The target is an NAD-dependent epimerase/dehydratase domain-containing protein from Acetobacteraceae.

Target sequence: MPDDRYRIRASVMRLPQVHDRAKQGLITPLIETFRQNGTCAYVGDGSNLWPAAHVLDVARLYRLAIEKGATGAAWHAVAEEGVAMRDIVETLGRRLDLPVRPITPDEAAAFFGRLAMFAGFDMRASSALTRQALGWEAVGPGLITDLEQLEVGD

Starting minibinder: MRPKTAILLRRGDRAEVLILRRDEEDGRVYVVVIDGPPDEQKEILRAADIPAVVVYDEDEFRAVYAEILEALARGEVPIVNLD

Computed backbone of the complex, before any changes:
Amino acid sequence: MPDDRYRIRASVMRLPQVHDRAKQGLITPLIETFRQNGTCAYVGDGSNLWPAAHVLDVARLYRLAIEKGATGAAWHAVAEEGVAMRDIVETLGRRLDLPVRPITPDEAAAFFGRLAMFAGFDMRASSALTRQALGWEAVGPGLITDLEQLEVGD
Amino acid sequence: MRPKTAILLRRGDRAEVLILRRDEEDGRVYVVVIDGPPDEQKEILRAADIPAVVVYDEDEFRAVYAEILEALARGEVPIVNLD
Repeated sequence: MPDDRYRIRASVMRLPQVHDRAKQGLITPLIETFRQNGTCAYVGDGSNLWPAAHVLDVARLYRLAIEKGATGAAWHAVAEEGVAMRDIVETLGRRLDLPVRPITPDEAAAFFGRLAMFAGFDMRASSALTRQALGWEAVGPGLITDLEQLEVGD
Repeated sequence: MRPKTAILLRRGDRAEVLILRRDEEDGRVYVVVIDGPPDEQKEILRAADIPAVVVYDEDEFRAVYAEILEALARGEVPIVNLD
């Protein structure tokens, strides 16, 4: 075909909380908020879910996209489809030696400021299509494991 | 220097990363678009060992994108500036 070299096929990849022991997406500014407030908090019962993937697993997925020419509507770079906010916050309370308490949705704006729009939200995402299309396997530590080993200053 | 197979278009506190692949059989180009914070995107690209061209405006993006697509079609990539 005369113009085959110009035919482009595109897809979208969406990132979750990309983490290692130093940074964990939106959780990193949450940690700063908890330290400033002297308390860790989750909204309601903390059953809202945040997706996650280790930075090295995500890096390998970028590599696979080059190698396999990923096509499709959307790909989620998700190793853990949903980690409960209560588990995240309780882990941080133990790691930071801070108390943990539930707060109501009405209290979230005062506690979290700008992050209130995320703190209580369920952001669960599936990676089934990504794994199926690209043969991607996540092998790195989970989010909670990295938070248990969170690199703290000093 | 390794061929660039990614473009990072930085727009303030967000960045679009385009990862490009040429199909060996028919020469078609596949593009994966990823949106995220620019420093996180750079960290992932470094960890993936994907050399990328960083661009800051739309006209530069179009020129770099077209040049990379043409080089990929020939089985080459252009020489790019080191950051």

All structures and binding outcomes here come from computer prediction, not measurement.

## Candidate 1

How would you characterise binding with Y56R and Y65F?

Prediction: Greatly impaired relative to the parent, the best design so far. Binder Tyr56 has no steady target contact and Tyr65 only grazes target Ile8, yet the candidate finds no reliable pose. These contacts don't explain why.

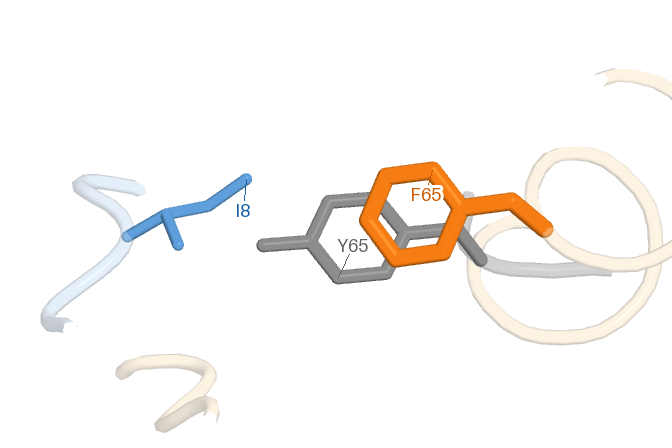
Y65F beside target Ile8, with the old side chain gray, the new one orange and target residues blue. Here and below, any dashes link polar atoms that lie close in one sampled model; the discussion ignores those that don't recur across predictions.

## Candidate 2

How do R21Y and I34L change affinity?

Prediction: They probably lower it sharply, leaving the pose uncertain. Binder Arg21 hydrogen-bonds to the backbone of target Ile66, while binder Ile34 sits against target Met13, Leu15 and Tyr62. Tyrosine's reach or leucine's different branching could spoil the fit.

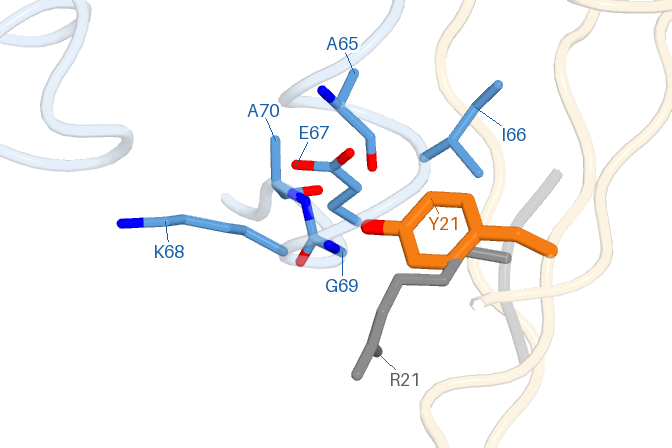
R21Y, overlaid on the parent's pose, near target Ala65 to Ala70.

## Candidate 3

What do I19W and R21V do to binding?

Prediction: They weaken it severely, and no clear pose emerges. Binder Ile19 rests on target Tyr62 and Ile66, where tryptophan may be too bulky. Valine also cannot supply Arg21's side-chain hydrogen bond.

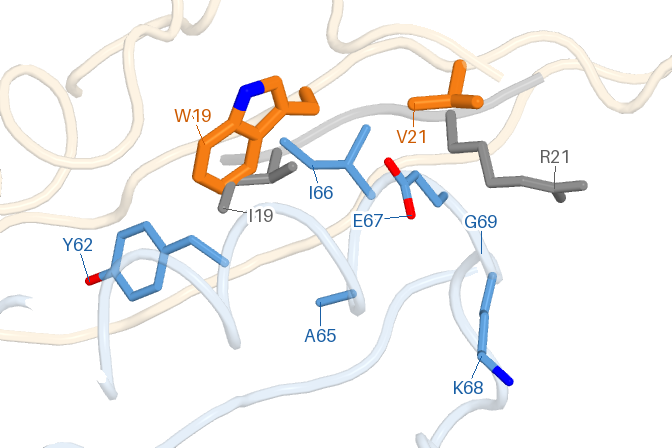
I19W and R21V near target Tyr62 and Ile66.

## Candidate 4

Is the E40G, L45N candidate a weaker or stronger partner?

Prediction: Much weaker, it appears, with no settled pose. In the binder's first helix, Glu40 touches target Val18 and Leu45 touches target Tyr62. Glycine may loosen the helix, and polar asparagine is a poor substitute for leucine against a ring.

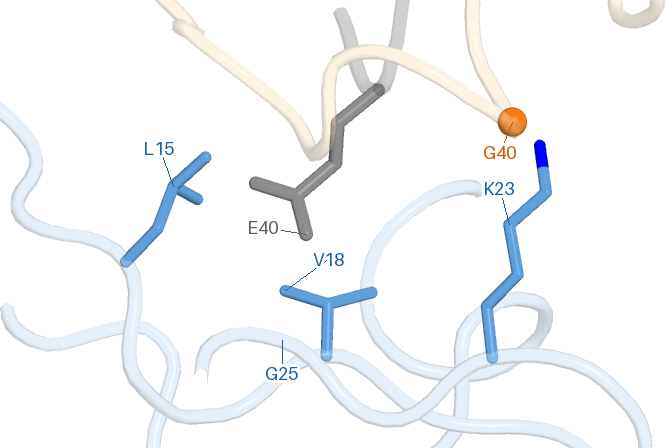
E40G, overlaid on the parent's pose, near target Leu15 and Val18.

## Candidate 5

How would you characterise binding with L20W and G27W?

Prediction: Badly impaired, with no dependable pose. Neither binder strand position steadily touches the target in the parent, so two large rings may instead disturb the binder's own sheet.

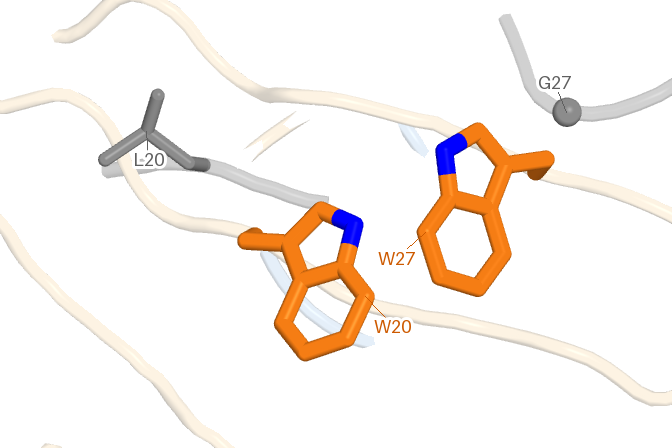
L20W and G27W, overlaid on the parent's pose, with no target residue close by.

## Candidate 6

How do L20W and Q41L change affinity?

Prediction: They probably cut it steeply. The binder docks differently, and its Gln41 hydrogen bond to target Tyr62 gives way to Leu41 touching target Ile8. Trp20 makes no steady contact, but it features in both this setback and the previous one.

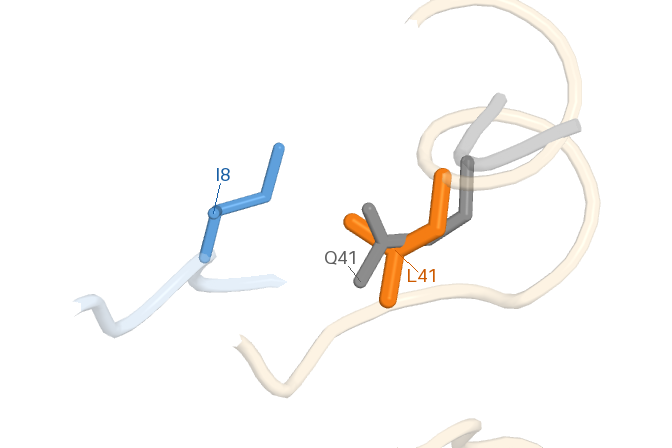
Q41L near target Ile8, with the parent overlaid on the new pose.

## Candidate 7

What do K42R and F61A do to binding?

Prediction: They strengthen it, making this the new parent. Neither binder helix position holds a steady target contact before or after. Elsewhere, binder Arg28 and Ile44 stop packing against target Arg7 and Val18, respectively. The contacts leave the gain unexplained.

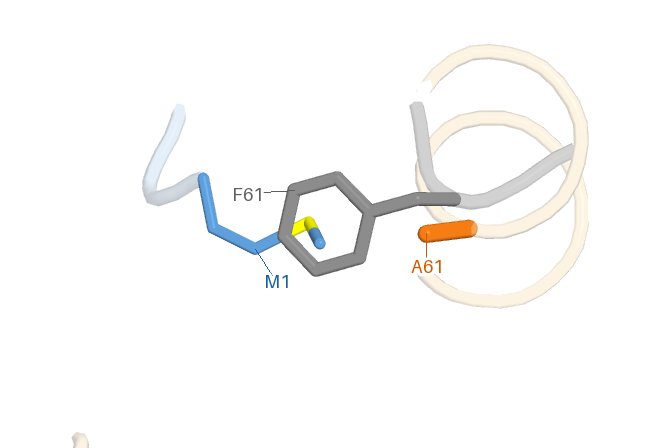
F61A near target Met1.

## Candidate 8

Is the R21E, Y30L candidate a weaker or stronger partner?

Prediction: Far weaker, it appears, and its placement is uncertain. Glutamate cannot donate binder Arg21's hydrogen bond and may repel target Glu67. Leucine also replaces the binder's Tyr30 ring, which lies against target Arg9, Gly69 and Thr71.

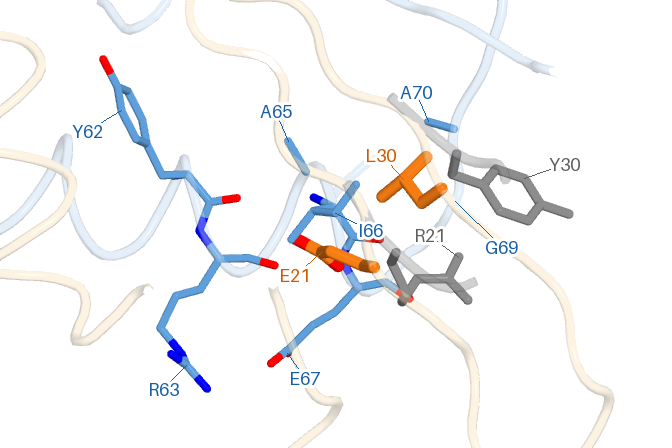
R21E and Y30L, overlaid on the parent's pose, near target Ile66, Glu67 and Gly69.

## Candidate 9

How would you characterise binding with V29R and E40L?

Prediction: Impaired. Binder Arg29 keeps valine's contacts with target Tyr6, Ile8 and Arg9, and adds a hydrogen bond to Tyr6's backbone. Binder Leu40 still touches target Val18. Small shifts elsewhere don't explain the decline, but an extra hydrogen bond evidently guarantees nothing.

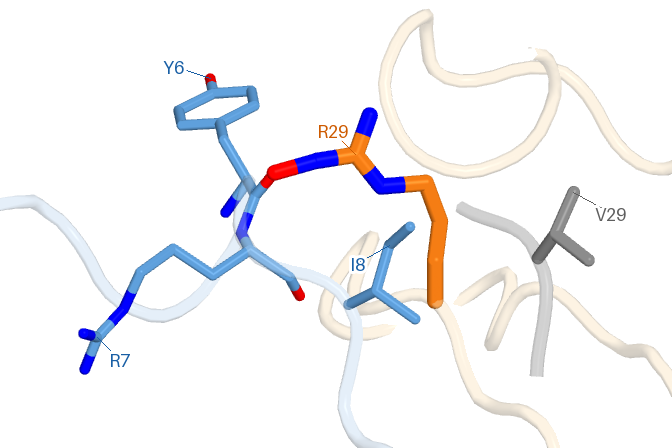
V29R beside target Tyr6, Arg7 and Ile8.

## Candidate 10

How do L18D and E40M change affinity?

Prediction: They probably reduce it greatly, and no convincing pose remains. Binder Leu18 has no steady target contact, so aspartate may be destabilising the binder's own strand. Methionine also changes the binder side chain that meets target Val18.

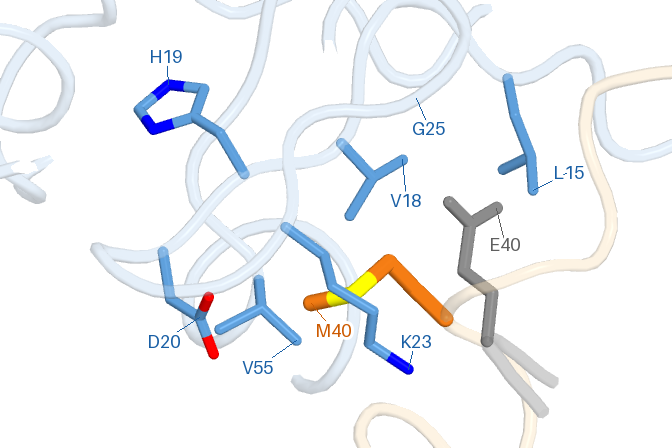
E40M near target Leu15, Val18 and Asp20.

## Candidate 11

What do R21L and V33T do to binding?

Prediction: They weaken it drastically, leaving the pose in doubt. Leucine cannot hydrogen-bond as binder Arg21 does. Binder Val33 pairs with target Ser11 and Met13 through its backbone, which threonine could also do, though its hydroxyl may suit the surroundings less well.

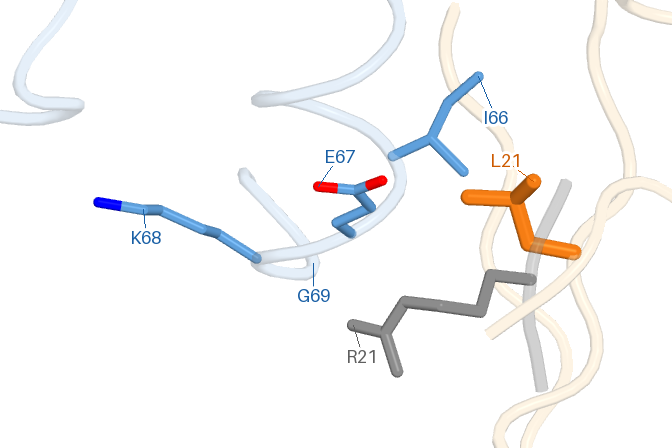
R21L beside target Ile66 to Gly69.

## Candidate 12

Is the Q41F, A48R candidate a weaker or stronger partner?

Prediction: Considerably weaker, it appears, with no reliable pose. Phenylalanine cannot make binder Gln41's hydrogen bond to target Tyr62. Binder Ala48 sits by target Ala59 and Arg63, where arginine could bring both crowding and repulsion.

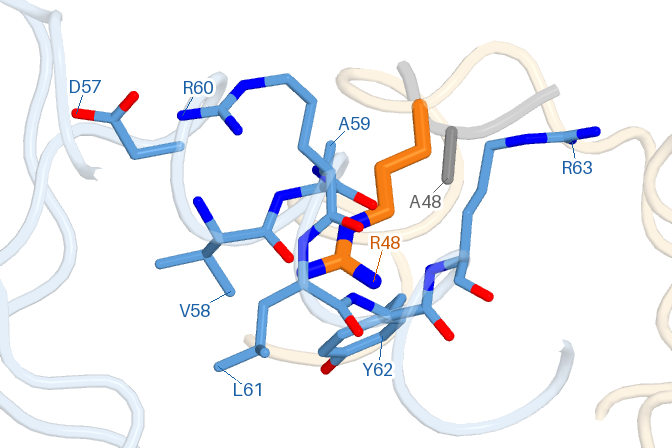
A48R, overlaid on the parent's pose, near target Ala59 and Arg63.

## Candidate 13

How would you characterise binding with V33Q and V80P?

Prediction: Heavily impaired. In a different pose, binder Gln33 meets target Arg9 and Ile66, abandoning valine's pairing with Ser11 and Met13. Binder position 80 has no steady contact either way, so the disrupted strand pairing is the likelier cause.

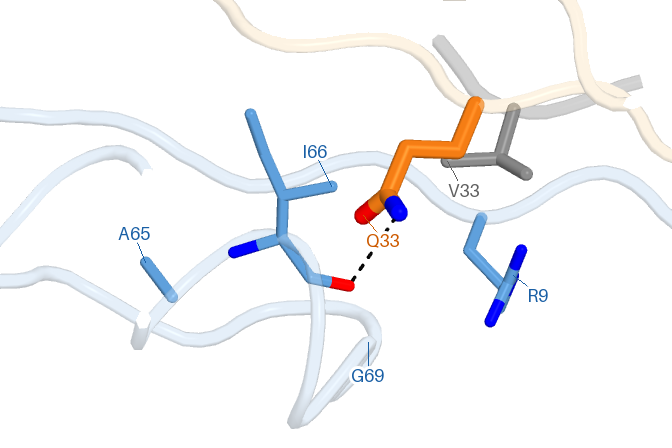
V33Q near target Arg9 and Ile66, with the parent overlaid on the new pose.

## Candidate 14

How do E43L and L69N change affinity?

Prediction: They probably lower it a great deal. Binder Leu43 keeps glutamate's contact with target Val55 and removes a like charge near Asp20. But binder Asn69 loses leucine's contact with target Tyr6, which may outweigh both that relief and binder Leu72's new contact with target Ile8.

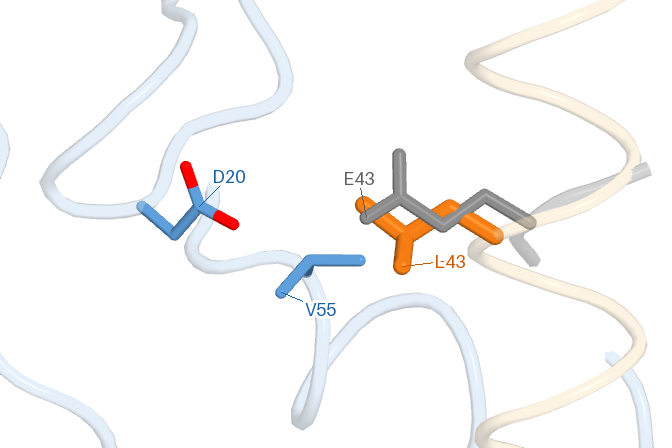
E43L near target Asp20 and Val55.

## Candidate 15

What do Y65F and V80P do to binding?

Prediction: They strengthen it, and both carry forward. Binder Phe65 rests against target Ile8, which tyrosine only brushed; dropping the hydroxyl plausibly suits this greasy neighbour. Binder Arg21 gains a hydrogen bond to target Glu67's backbone. Pro80 makes no steady contact, though it may contribute indirectly.

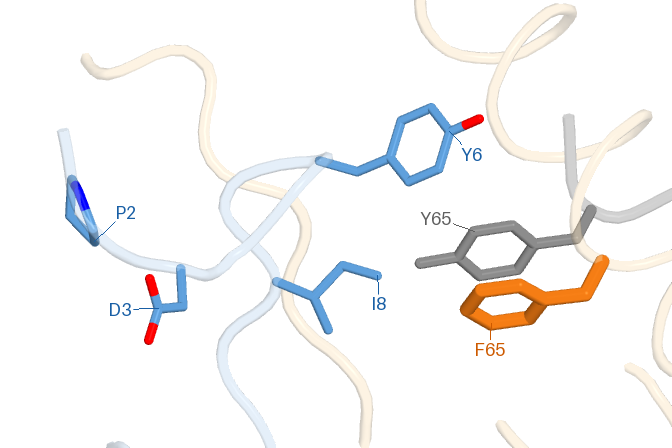
Y65F near target Tyr6 and Ile8.

## Candidate 16

Is the T5A, Y56R candidate a weaker or stronger partner?

Prediction: Stronger, it appears, so it becomes the parent. Neither binder position steadily touches the target before or after, so contacts offer no explanation. Arg56 and Phe65, which fare badly together in candidate 1, now coexist, suggesting that their effect depends on the surrounding sequence.

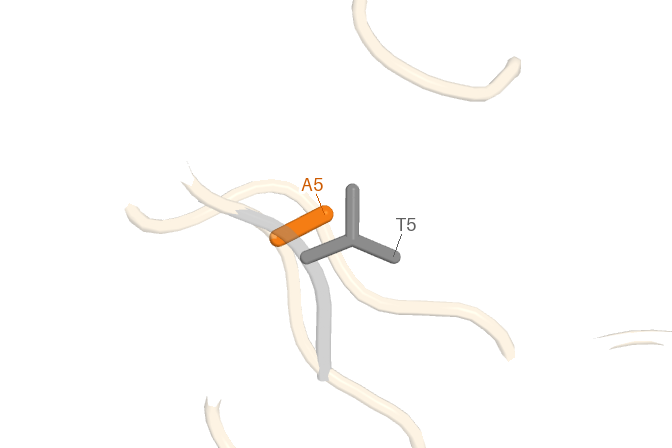
T5A, with no target residue close by.

## Candidate 17

How would you characterise binding with Y30H and E43D?

Prediction: About unchanged, so the parent stays. Binder His30 keeps tyrosine's contact with target Arg9 but loses Gly69. Binder Asp43 trades glutamate's unfavourable closeness to target Asp20 for a salt bridge with Lys23. These effects may cancel.

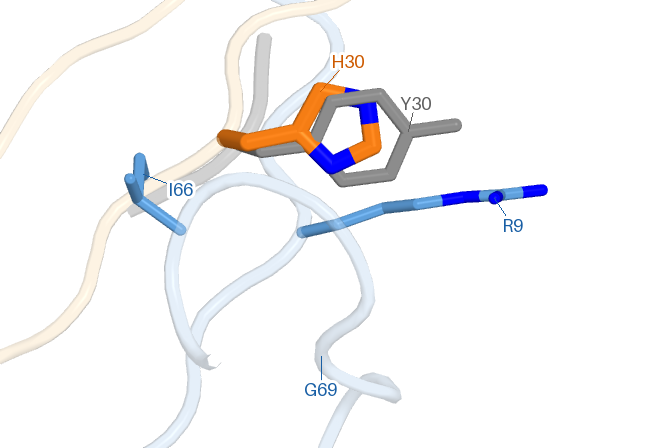
Y30H near target Arg9 and Gly69.

## Candidate 18

How do Y30P and L69F change affinity?

Prediction: They probably lower it substantially. Binder Pro30 loses tyrosine's contact with target Gly69 and scarcely reaches Arg9, despite which binder Asp26 gains a salt bridge there. Binder Phe69 keeps leucine's contact with target Tyr6. Proline, which tends to distort strands, is the likelier culprit.

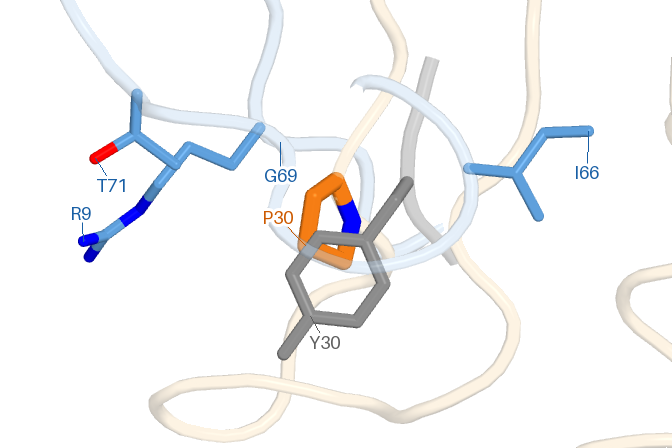
Y30P near target Arg9 and Gly69.

## What this target wants

The best design is candidate 16, carrying T5A, K42R, Y56R, F61A, Y65F and V80P. It is predicted to bind far better than the starting design, with a confidently modelled interface.

Final sequence: MRPKAAILLRRGDRAEVLILRRDEEDGRVYVVVIDGPPDEQREILRAADIPAVVVRDEDEARAVFAEILEALARGEVPIPNLD

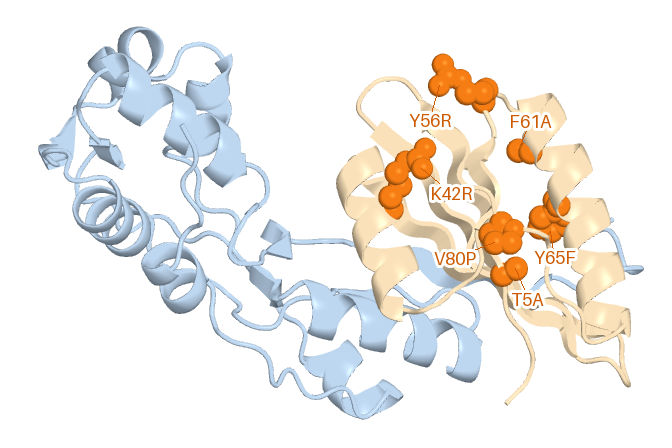
The final complex, with the target pale blue, the binder pale orange and the swapped side chains as orange spheres.

The predictions favor keeping the binder's Val29, Val31 and Val33 paired backbone to backbone with target Arg9, Ser11 and Met13. Between them, position 30 seems to suit an aromatic ring, tyrosine or histidine, against target Arg9.

They also favor hydrophobic cover for the target's helix, with binder Ile19, Ile34, Ile44 and Leu45 around Tyr62, and a small Ala48 by target Ala59. Binder Phe65 and Leu69 add nonpolar contacts with target Ile8 and Tyr6.

Among polar binder residues, the predictions favor Arg21 bonding to the backbone of target Ile66 and Glu67, Gln41 bonding to target Tyr62, and Glu40 beside target Val18. Every candidate replacing one of these fares worse, though always alongside a second swap.

The predictions argue against proline or polar swaps in the pairing strand, and tryptophan or aspartate at binder positions 18 to 20. Positions off the interface deserve attention too: of the six retained swaps, only Y65F steadily touches the target.